# Nanobody design against an Acrobeloides nanus glutathione transferase

Target, glutathione transferase from Acrobeloides nanus (possibly a single domain): MVLAGCSEEDKETCFKEKFMPAVEKTFPVLIRYLRESESGFFFKSGVSWVDFFIANKVLSLNGFHPELFEKYNELKEHCDRVHSLPQLKNYLEKREKTPF

Starting nanobody, numbered sequentially along the chain: QVQLVESGGGLVQAGDSLRLSCAASGRIDDLYIMAWFRQAPGKEREFVAAIFWSEGEVYYADSVRGRFTISKDNAKNTVNLRMNSLKSEDTAIYYCAAEHFFFFLLYLFGEGPDYWGQGTQVTVSS

This is the structural model for those sequences.
């Protein structure tokens, strides 16, 4: 819910009227790009920072709304794939060293 | 609901530094990602840097990592891009964007509005 811009008073209304429509509009497009790459990652060349960015947020969302990933299972599978990578540790170390 | 104004562009020489600023008018939601994109003549718009407004988590395109620094100032409702070691290939119109996470993901793949605002021109002469 937090990731869809829900900053107002009624969390249930925000979930139904902002969060779920945003998911339904955007997740199919992400899955299409993931399929089209044919690499198991968002780019044909393999894993990149985009995969870490997306997988990190999918992990958080799965913790709060696991039911979403019954329909959008391919995003959860991608998330699991990314989090099993040794490159994830290297990416996280580089990100933590940014100058601010 | 959020209006964005970019500033700080100009003509500089390779190796110079420049600071871009993006002022937001209106309320910035804690859930927003504030970002810089750029578009060079004849090229597609590309992602440069992003900052999560609430957490302060930052991300950079590989082409600018180590040279550019994105930062925010909550008191001034601004996002800044400090650009060091500028190269001729950094020449572009730079656009500030604010978007909620799900729609921002689409921007990373070139999905976005047809109109991005005026932007601020950065020209790096060699």
């Amino acid at each position: 819910m937090v990731l869809a811009g829900c900053s107002e008073e009624d969390k249930e209304t925000c979930f139904k009227e902002k969060f779920m429509p945003a998911v339904e509009k955007t997740f199919p497009v992400l899955i299409r790009y993931l399929r089209e790459s044919e690499s198991g990652f968002f780019f044909k060349s393999g894993v990149s920072w985009v995969d870490f960015f997306i997988a990190n947020k999918v992990l958080s969302l799965n913790g709060f709304h696991p039911e979403l990933f019954e329909k959008y299972n391919e995003l959860k599978e991608h998330c699991d794939r990314v989090h099993s990578l040794p490159q994830l540790k290297n990416y996280l170390e580089k990100r933590e060293k940014t100058p601010f | 609901q959020v209006q964005l104004v970019e500033s700080g562009g100009g003509l500089v020489q390779a190796g110079d530094s420049l600071r871009l600023s993006c002022a937001a008018s209106g309320r910035i939601d804690d859930l927003y990602i504030m970002a810089w994109f750029r578009q060079a003549p004849g090229k597609e718009r590309e992602f440069v840097a992003a900052i999560f407004w609430s957490e302060g988590e930052v991300y950079y395109a590989d082409s600018v990592r180590g040279r550019f620094t994105i930062s925010k100032d909550n008191a001034k409702n601004t996002v800044n891009l400090r650009m060091n070691s500028l190269k001729s290939e950094d020449t572009a119109i730079y656009y500030c964007a604010a978007e909620h996470f799900f729609f921002f993901l689409l921007y990373l793949f070139g999905e976005g509005p047809d109109y991005w605002g005026q932007g601020t021109q950065v020209t790096v002469s060699s």

None of these binders has been made or tested; all structures and binding effects are predictions.

## Round 1: Y59L + F109I

The binder's Tyr59 lies in CDR2 and Phe109 in CDR3. Neither has assignable contacts, since the starting design lacks a reliable pose.

The predicted affinity conferred by Y59L + F109I far exceeds that of the start, and this becomes the working design. Leu59 rests on target Phe53, and Ile109 on target Leu30, Tyr33 and Phe42. Compact aliphatic side chains may fit these hydrophobic patches better than rings, though either swap could be responsible.

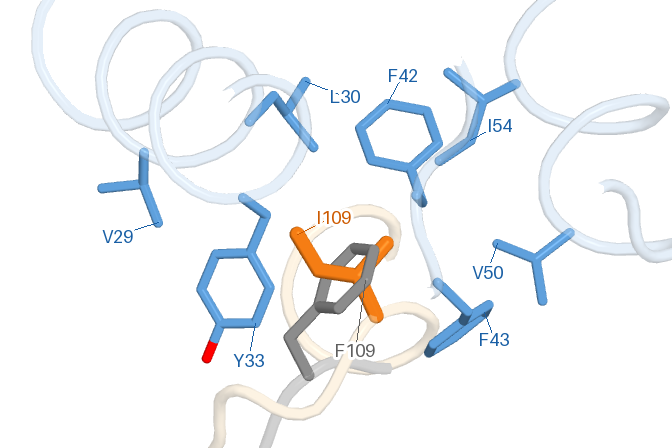
F109I near target Leu30, Tyr33 and Phe42, with the old side chain gray, the new one orange and target residues blue. The close-ups each come from a single predicted structure, whose polar contacts are dashed; some don't hold up in repeat predictions, and the text doesn't count them.

## Round 2: E57V + F103Y

Binder Glu57 (CDR2) forms a salt bridge with target Lys57, while Phe103 (CDR3) lies against target Ala22, Lys25 and Thr26.

Basically, E57V + F103Y pushes predicted binding sharply downward and is dropped. Val57 finds no lasting partner, and Tyr103 retains only Thr26. Removing the carboxylate is a plausible cause.

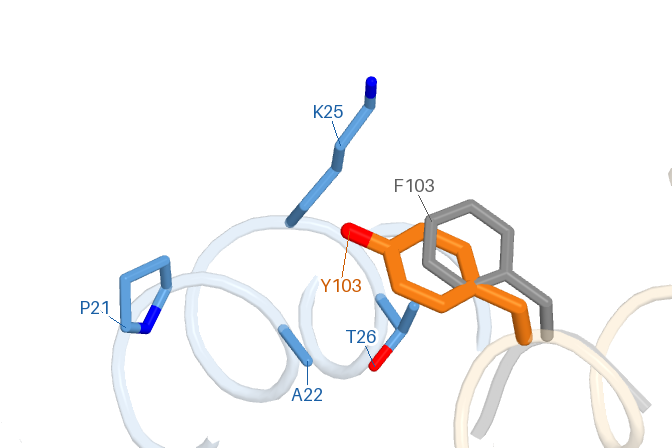
F103Y beside target Ala22, Lys25 and Thr26.

## Round 3: G56W + E111R

Binder Gly56 (CDR2) makes no consistent contact. Glu111 (CDR3) leans on target Val29 and Tyr33, hydrogen bonding to the latter.

With G56W + E111R, the modelled binder may well hold the target less avidly, so neither stays. Trp56 gains nothing, and binder Leu31 loses target Lys18. Arg111 still touches Tyr33 but gives up the hydrogen bond and nears target Arg32, where like charges probably repel.

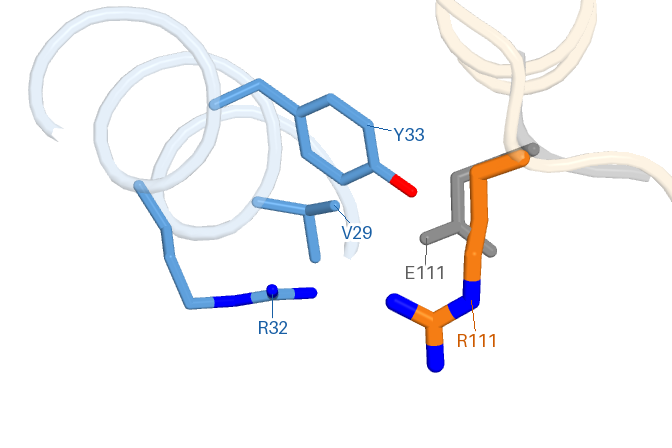
E111R among target Val29, Arg32 and Tyr33.

## Round 4: L31H + G56A

Binder Leu31 (CDR1) sits against target Gly5 and Lys18; Gly56 has no regular partner.

Engineered into the working design, L31H + G56A greatly loosens predicted binding and is discarded. No reliable pose remains. Histidine may fit poorly beside Lys18, or CDR2 may need glycine's backbone freedom.

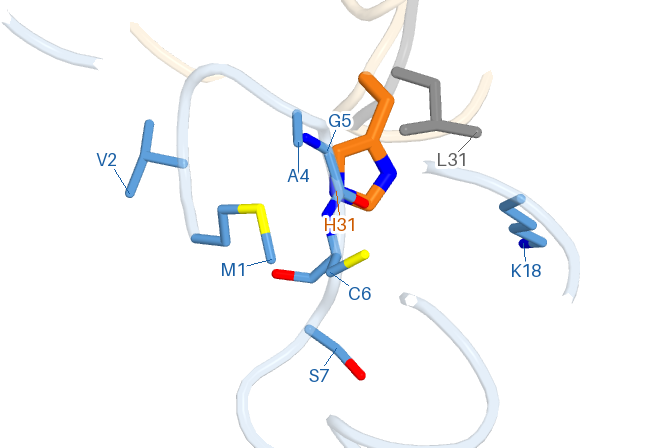
L31H overlaid on the earlier pose, near target Gly5 and Lys18.

## Round 5: E57D + F104Y

Binder Glu57 pairs with target Lys57, and Phe104 (CDR3) just grazes target Phe53.

Note: E57D + F104Y is expected to weaken the complex severely, and is set aside. Conservative as both swaps are, the binder no longer settles into a dependable position. Aspartate may be too short to reach the lysine, or the added hydroxyl may be unwelcome in nonpolar surroundings.

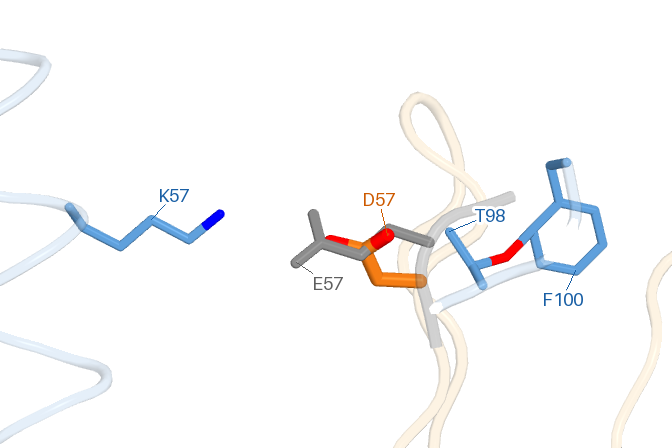
E57D with target Lys57, Thr98 and Phe100.

## Round 6: L31R + L106N

Binder Leu31 touches target Gly5 and Lys18, while Leu106 (CDR3) covers Thr26, Val29 and Leu30 on a target helix.

The computed affinity conferred by L31R + L106N trails far behind that of the working design, which stands. The pose becomes uncertain. Arginine would bring positive charge toward Lys18, and asparagine would put an amide on a largely hydrophobic patch; either could hurt.

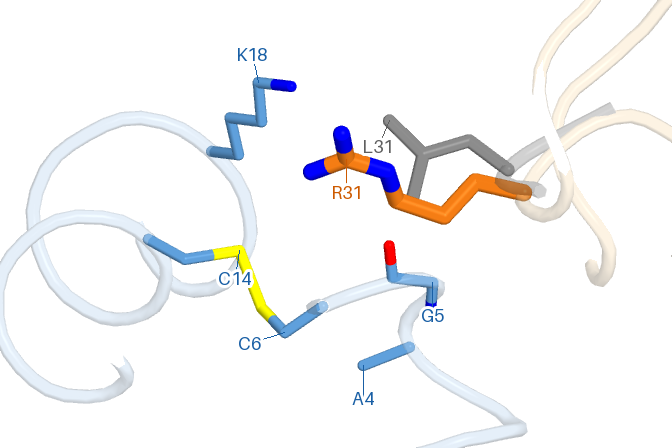
L31R overlaid on the earlier pose, near target Gly5, Cys14 and Lys18.

## Round 7: E57R + F103L + I109F

Binder Glu57 bridges to target Lys57, Phe103 contacts target Ala22, Lys25 and Thr26, and Ile109 nestles among target Leu30, Tyr33 and Phe42.

Basically, these swaps push predicted binding steeply downward, and none is kept. No credible pose emerges. Arg57 would face another positive charge, Leu103 offers less surface, and Phe109 restores a residue of the poorly ranked start, so each is suspect.

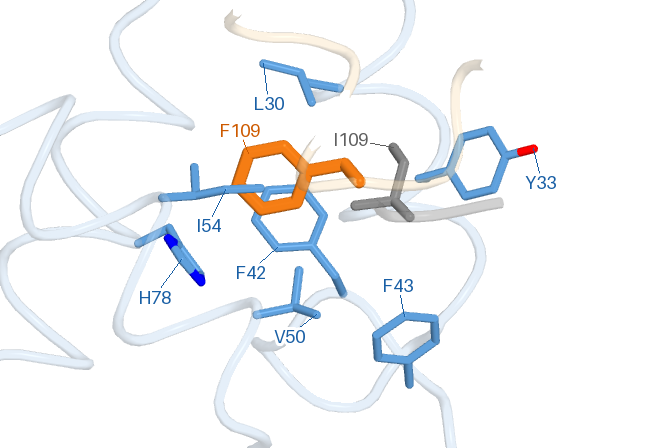
I109F overlaid on the earlier pose, among target Leu30, Tyr33 and Phe42.

## Round 8: L59V + L105K + L106T

Binder Leu59 and Leu105 (CDR3) both press on target Phe53; Leu106 covers target Thr26, Val29 and Leu30.

With L59V + L105K + L106T, the binder is predicted to bind far less avidly, so the leucines stay. Its placement is unresolved. Shortening side chains while adding a charge and a hydroxyl probably undermines the hydrophobic packing.

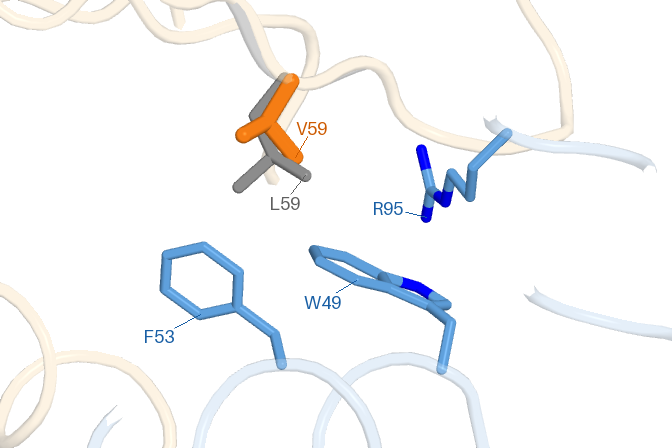
L59V overlaid on the earlier pose, near target Trp49, Phe53 and Arg95.

## Round 9: F102L + L106Y + L108S

In CDR3, binder Phe102 fills a pocket of target Phe19, Ala22, Val23, Thr26, Phe27 and Leu61. Leu106 lies on the target helix around Val29, and Leu108 on target Trp49 and Phe53.

Engineered into the working design, this set drastically loosens modelled binding and is rejected. No trustworthy pose survives. Leu102 may underfill the pocket, Tyr106 may crowd the helix, and Ser108 would offer the aromatic rings little cover.

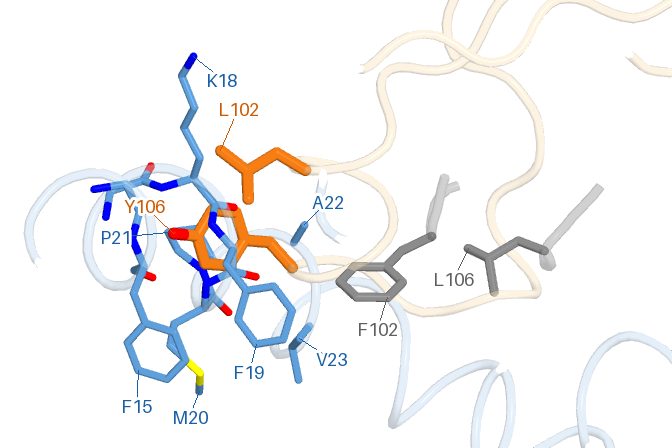
F102L and L106Y overlaid on the earlier pose, with target Phe19, Ala22 and Val23.

## Round 10: E55D + H100Q + F103Y

Binder Glu55 (CDR2) brushes target Val2, and His100 (CDR3) brushes target Ala22. Phe103 lies along target Ala22, Lys25 and Thr26.

Note: E55D + H100Q + F103Y is expected to strengthen the complex, and all three enter the working design. Asp55 has no stable contact, Gln100 still skims Ala22, and Tyr103 keeps the phenylalanine's partners. These contacts do not explain the gain. Tyrosine's tolerance here does suggest that E57V was the liability in round 2.

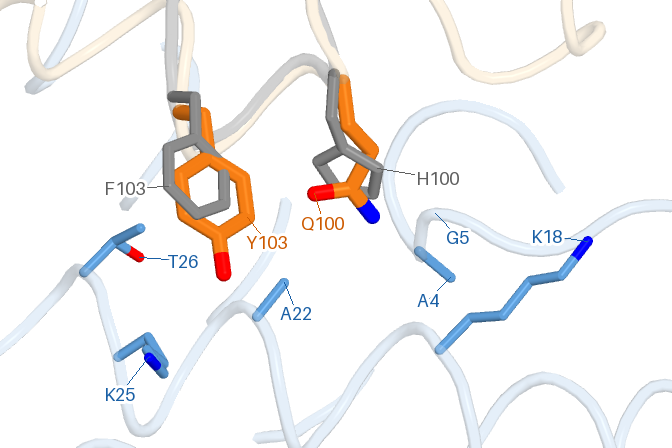
F103Y and H100Q near target Ala22, Lys25 and Thr26.

## Round 11: F52H + F101R

Binder Phe52 (CDR2) lightly touches target Phe53 and Lys57, while Phe101 (CDR3) packs against both.

The predicted affinity conferred by F52H + F101R falls far short of the working design's, and both phenylalanines stay. The variant cannot be placed reliably. Likely, more polar side chains cover Phe53 poorly, and Arg101 repels Lys57.

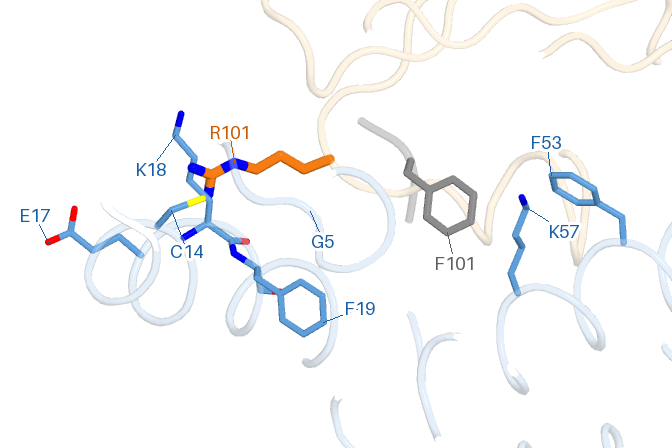
F101R overlaid on the earlier pose, with target Lys18, Phe53 and Lys57.

## Round 12: L59E + F102I

Binder Leu59 now spans target Trp49 and Phe53, and Phe102 occupies the pocket between target Phe19 and Leu61.

Basically, L59E + F102I pushes computed binding downward and is not retained. Glu59 keeps Phe53 but loses Trp49. Ile102 holds Phe19, Ala22, Val23 and Thr26 but misses Phe27 and Leu61, suggesting that hydrophobicity alone cannot replace the ring's reach.

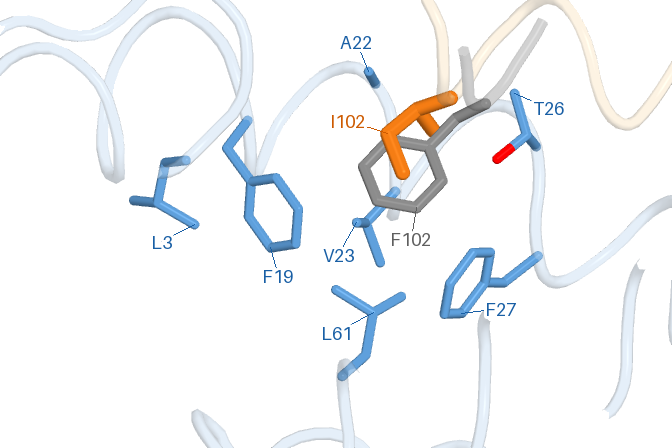
F102I with target Phe19, Val23, Phe27 and Leu61.

## Round 13: F101I + Y103F + L106D

Binder Phe101 meets target Phe53 and Lys57, Tyr103 meets target Ala22, Lys25 and Thr26, and Leu106 meets target Thr26, Val29 and Leu30.

With these swaps, the modelled binder may well bind much less avidly, and the working design stands. No convincing pose is found. Phe103 was compatible with a pose earlier, so burying a carboxylate at 106 or removing the ring at 101 seems the likelier cause.

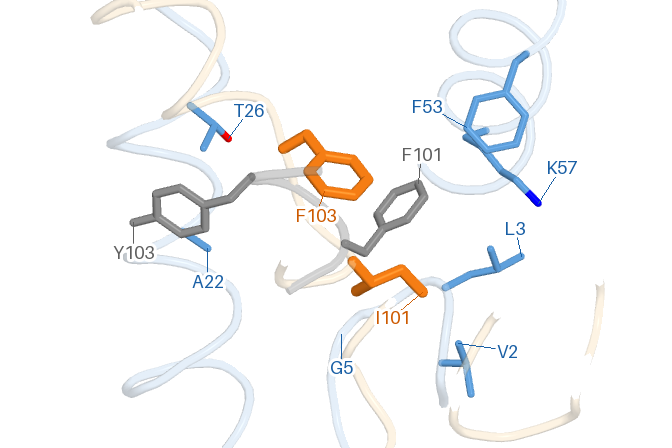
Y103F and F101I overlaid on the earlier pose, near target Ala22, Thr26, Phe53 and Lys57.

## Round 14: L31M + F101L + Y103W

Binder Leu31 now only skims target Gly5, Cys14 and Lys18. Phe101 rests on target Phe53 and Lys57, and Tyr103 on target Ala22, Lys25 and Thr26.

Engineered into the working design, L31M + F101L + Y103W substantially loosens predicted binding and is dropped. Met31 packs against Gly5 and Lys18, and binder Arg65 leaves the like-charged target Arg95. However, Trp103 loses Ala22, and Leu101 abandons both partners, merely grazing target Leu3. Those CDR3 losses probably outweigh any benefit.

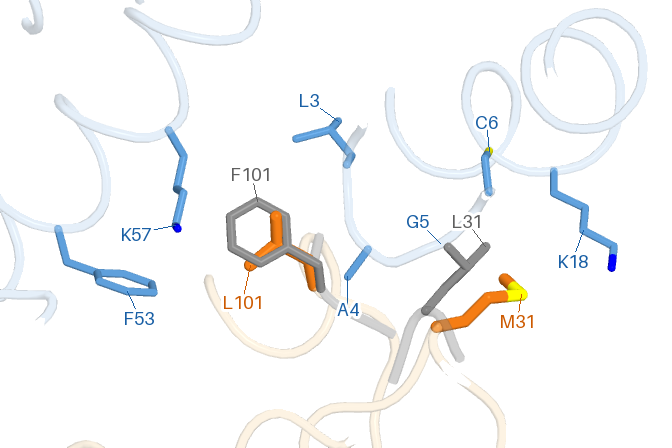
L31M and F101L with target Leu3, Gly5, Lys18, Phe53 and Lys57.

## Round 15: L31G + Y107L

Binder Leu31 has glancing contact with target Gly5, Cys14 and Lys18; Tyr107 (CDR3) has no persistent partner.

Note: L31G + Y107L is expected to strengthen the complex, and both join the working design. Gly31 brushes target Ala4 and Gly5, while Leu107 remains unengaged. Binder Asp62 gains a salt bridge to target Arg95, as those from binder Asp29 to target Lys18 and binder Glu57 to target Lys57 disappear. Trimming bulk may let the binder reseat, though the cause is unclear. Evidently the Glu57 bridge is dispensable in this pose.

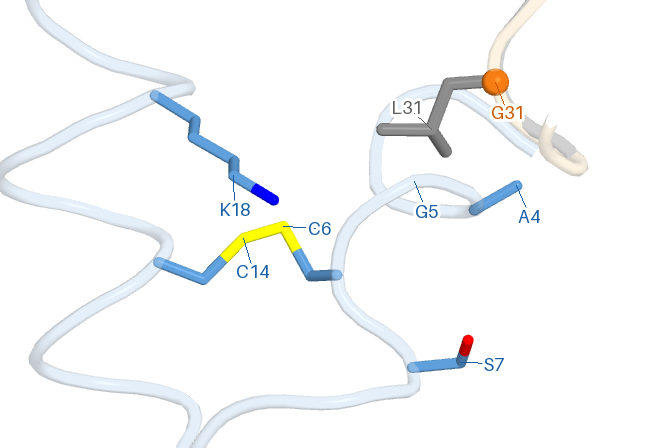
L31G near target Ala4, Gly5 and Lys18.

## Round 16: L59Y + Y103K + I109L

Binder Leu59 contacts target Trp49, Phe53 and Phe100. Tyr103 lies on target Ala22, Lys25 and Thr26, and Ile109 on target Leu30, Tyr33 and Phe42.

The predicted affinity conferred by these swaps is far below that of the working design, which is retained. Tyr59 touches target Phe53 and Arg95 and hydrogen bonds to target Lys57. Leu109 trades target Leu30 for Phe43 and adds a backbone hydrogen bond to Tyr33. Binder Phe52 and Phe101 pick up packing too.

However, Lys103 disengages, perhaps repelled by target Lys25; binder Asp62 loses its bridge, and Phe102 loses target Leu61. The new contacts apparently cannot compensate.

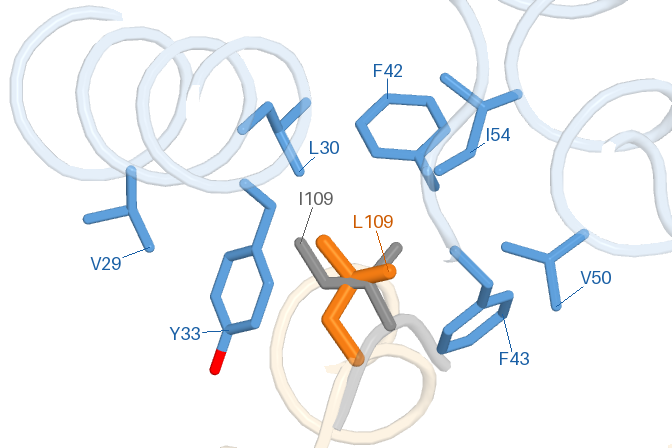
I109L among target Leu30, Tyr33, Phe42 and Phe43.

## Round 17: D30E + L105N

Binder Asp30 (CDR1) grazes target Ala4 and Gly5, while Leu105 sits against target Leu30 and Phe53.

Basically, D30E + L105N pushes modelled binding far downward and is discarded. The pose is no longer dependable. Since position 30 is peripheral and keeps its charge, the likelier problem is a polar amide between hydrophobic residues.

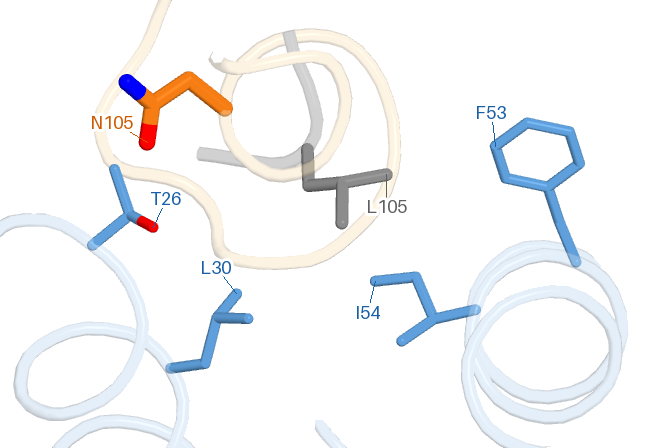
L105N overlaid on the earlier pose, near target Leu30 and Phe53.

## Round 18: F102V + L108D

Binder Phe102 reaches across its pocket to target Phe27 and Leu61, and Leu108 covers target Trp49 and Phe53.

With F102V + L108D, the binder is predicted to bind much less avidly, so neither is adopted. No well-defined pose remains. Valine probably leaves a cavity, and aspartate would be costly to bury against aromatic rings.

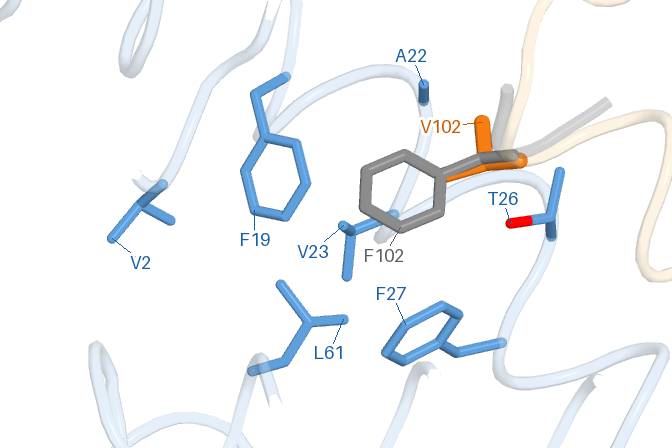
F102V with target Phe19, Val23, Phe27 and Leu61.

## The final design

The best design comes from round 15 and carries L31G + E55D + Y59L + H100Q + F103Y + Y107L + F109I. It has a confidently modelled interface and is predicted to bind far better than the start.

Final sequence: QVQLVESGGGLVQAGDSLRLSCAASGRIDDGYIMAWFRQAPGKEREFVAAIFWSDGEVLYADSVRGRFTISKDNAKNTVNLRMNSLKSEDTAIYYCAAEQFFYFLLLLIGEGPDYWGQGTQVTVSS

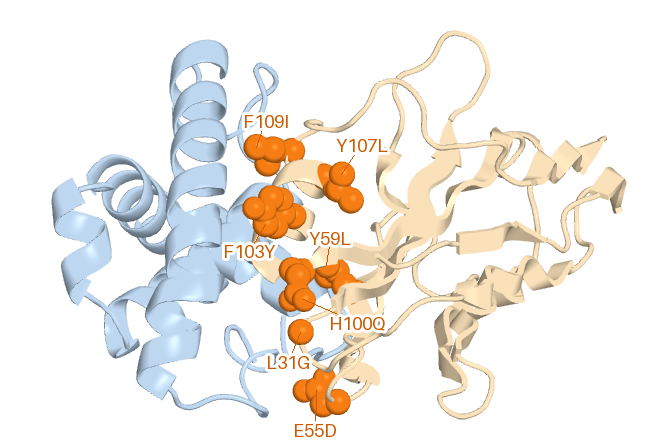
The final complex, with the target pale blue, the binder pale orange and side chains differing from the start as orange spheres.

## What this target wants

The predictions favor a hydrophobic CDR3 spread across the target's helices, although swaps were always combined, so individual preferences are inferred. Binder position 102 favors phenylalanine, reaching target Phe27 and Leu61. Position 101 favors phenylalanine against target Phe53 and Lys57, and 103 accepts tyrosine or phenylalanine beside target Lys25 and Thr26.

Leucines at binder 59, 105 and 108, with Phe104 and framework Phe47, cover the target's Trp49 and Phe53 patch. Binder Leu106 and Ile109 suit the surface formed by target Val29, Leu30, Tyr33 and Phe42. At the rim, the models favor glycine at binder 31 and acidic residues: Glu111 hydrogen bonding to target Tyr33, and framework Asp62 pairing with target Arg95. Glu57 is worth retaining, since every variant replacing it fared much worse, even though its bridge is finally absent.

The predictions argue against smaller side chains at binder 101 and 102, polar or charged ones at 105, 106 and 108, and new positive charge near target Lys18, Lys25, Arg32 or Lys57.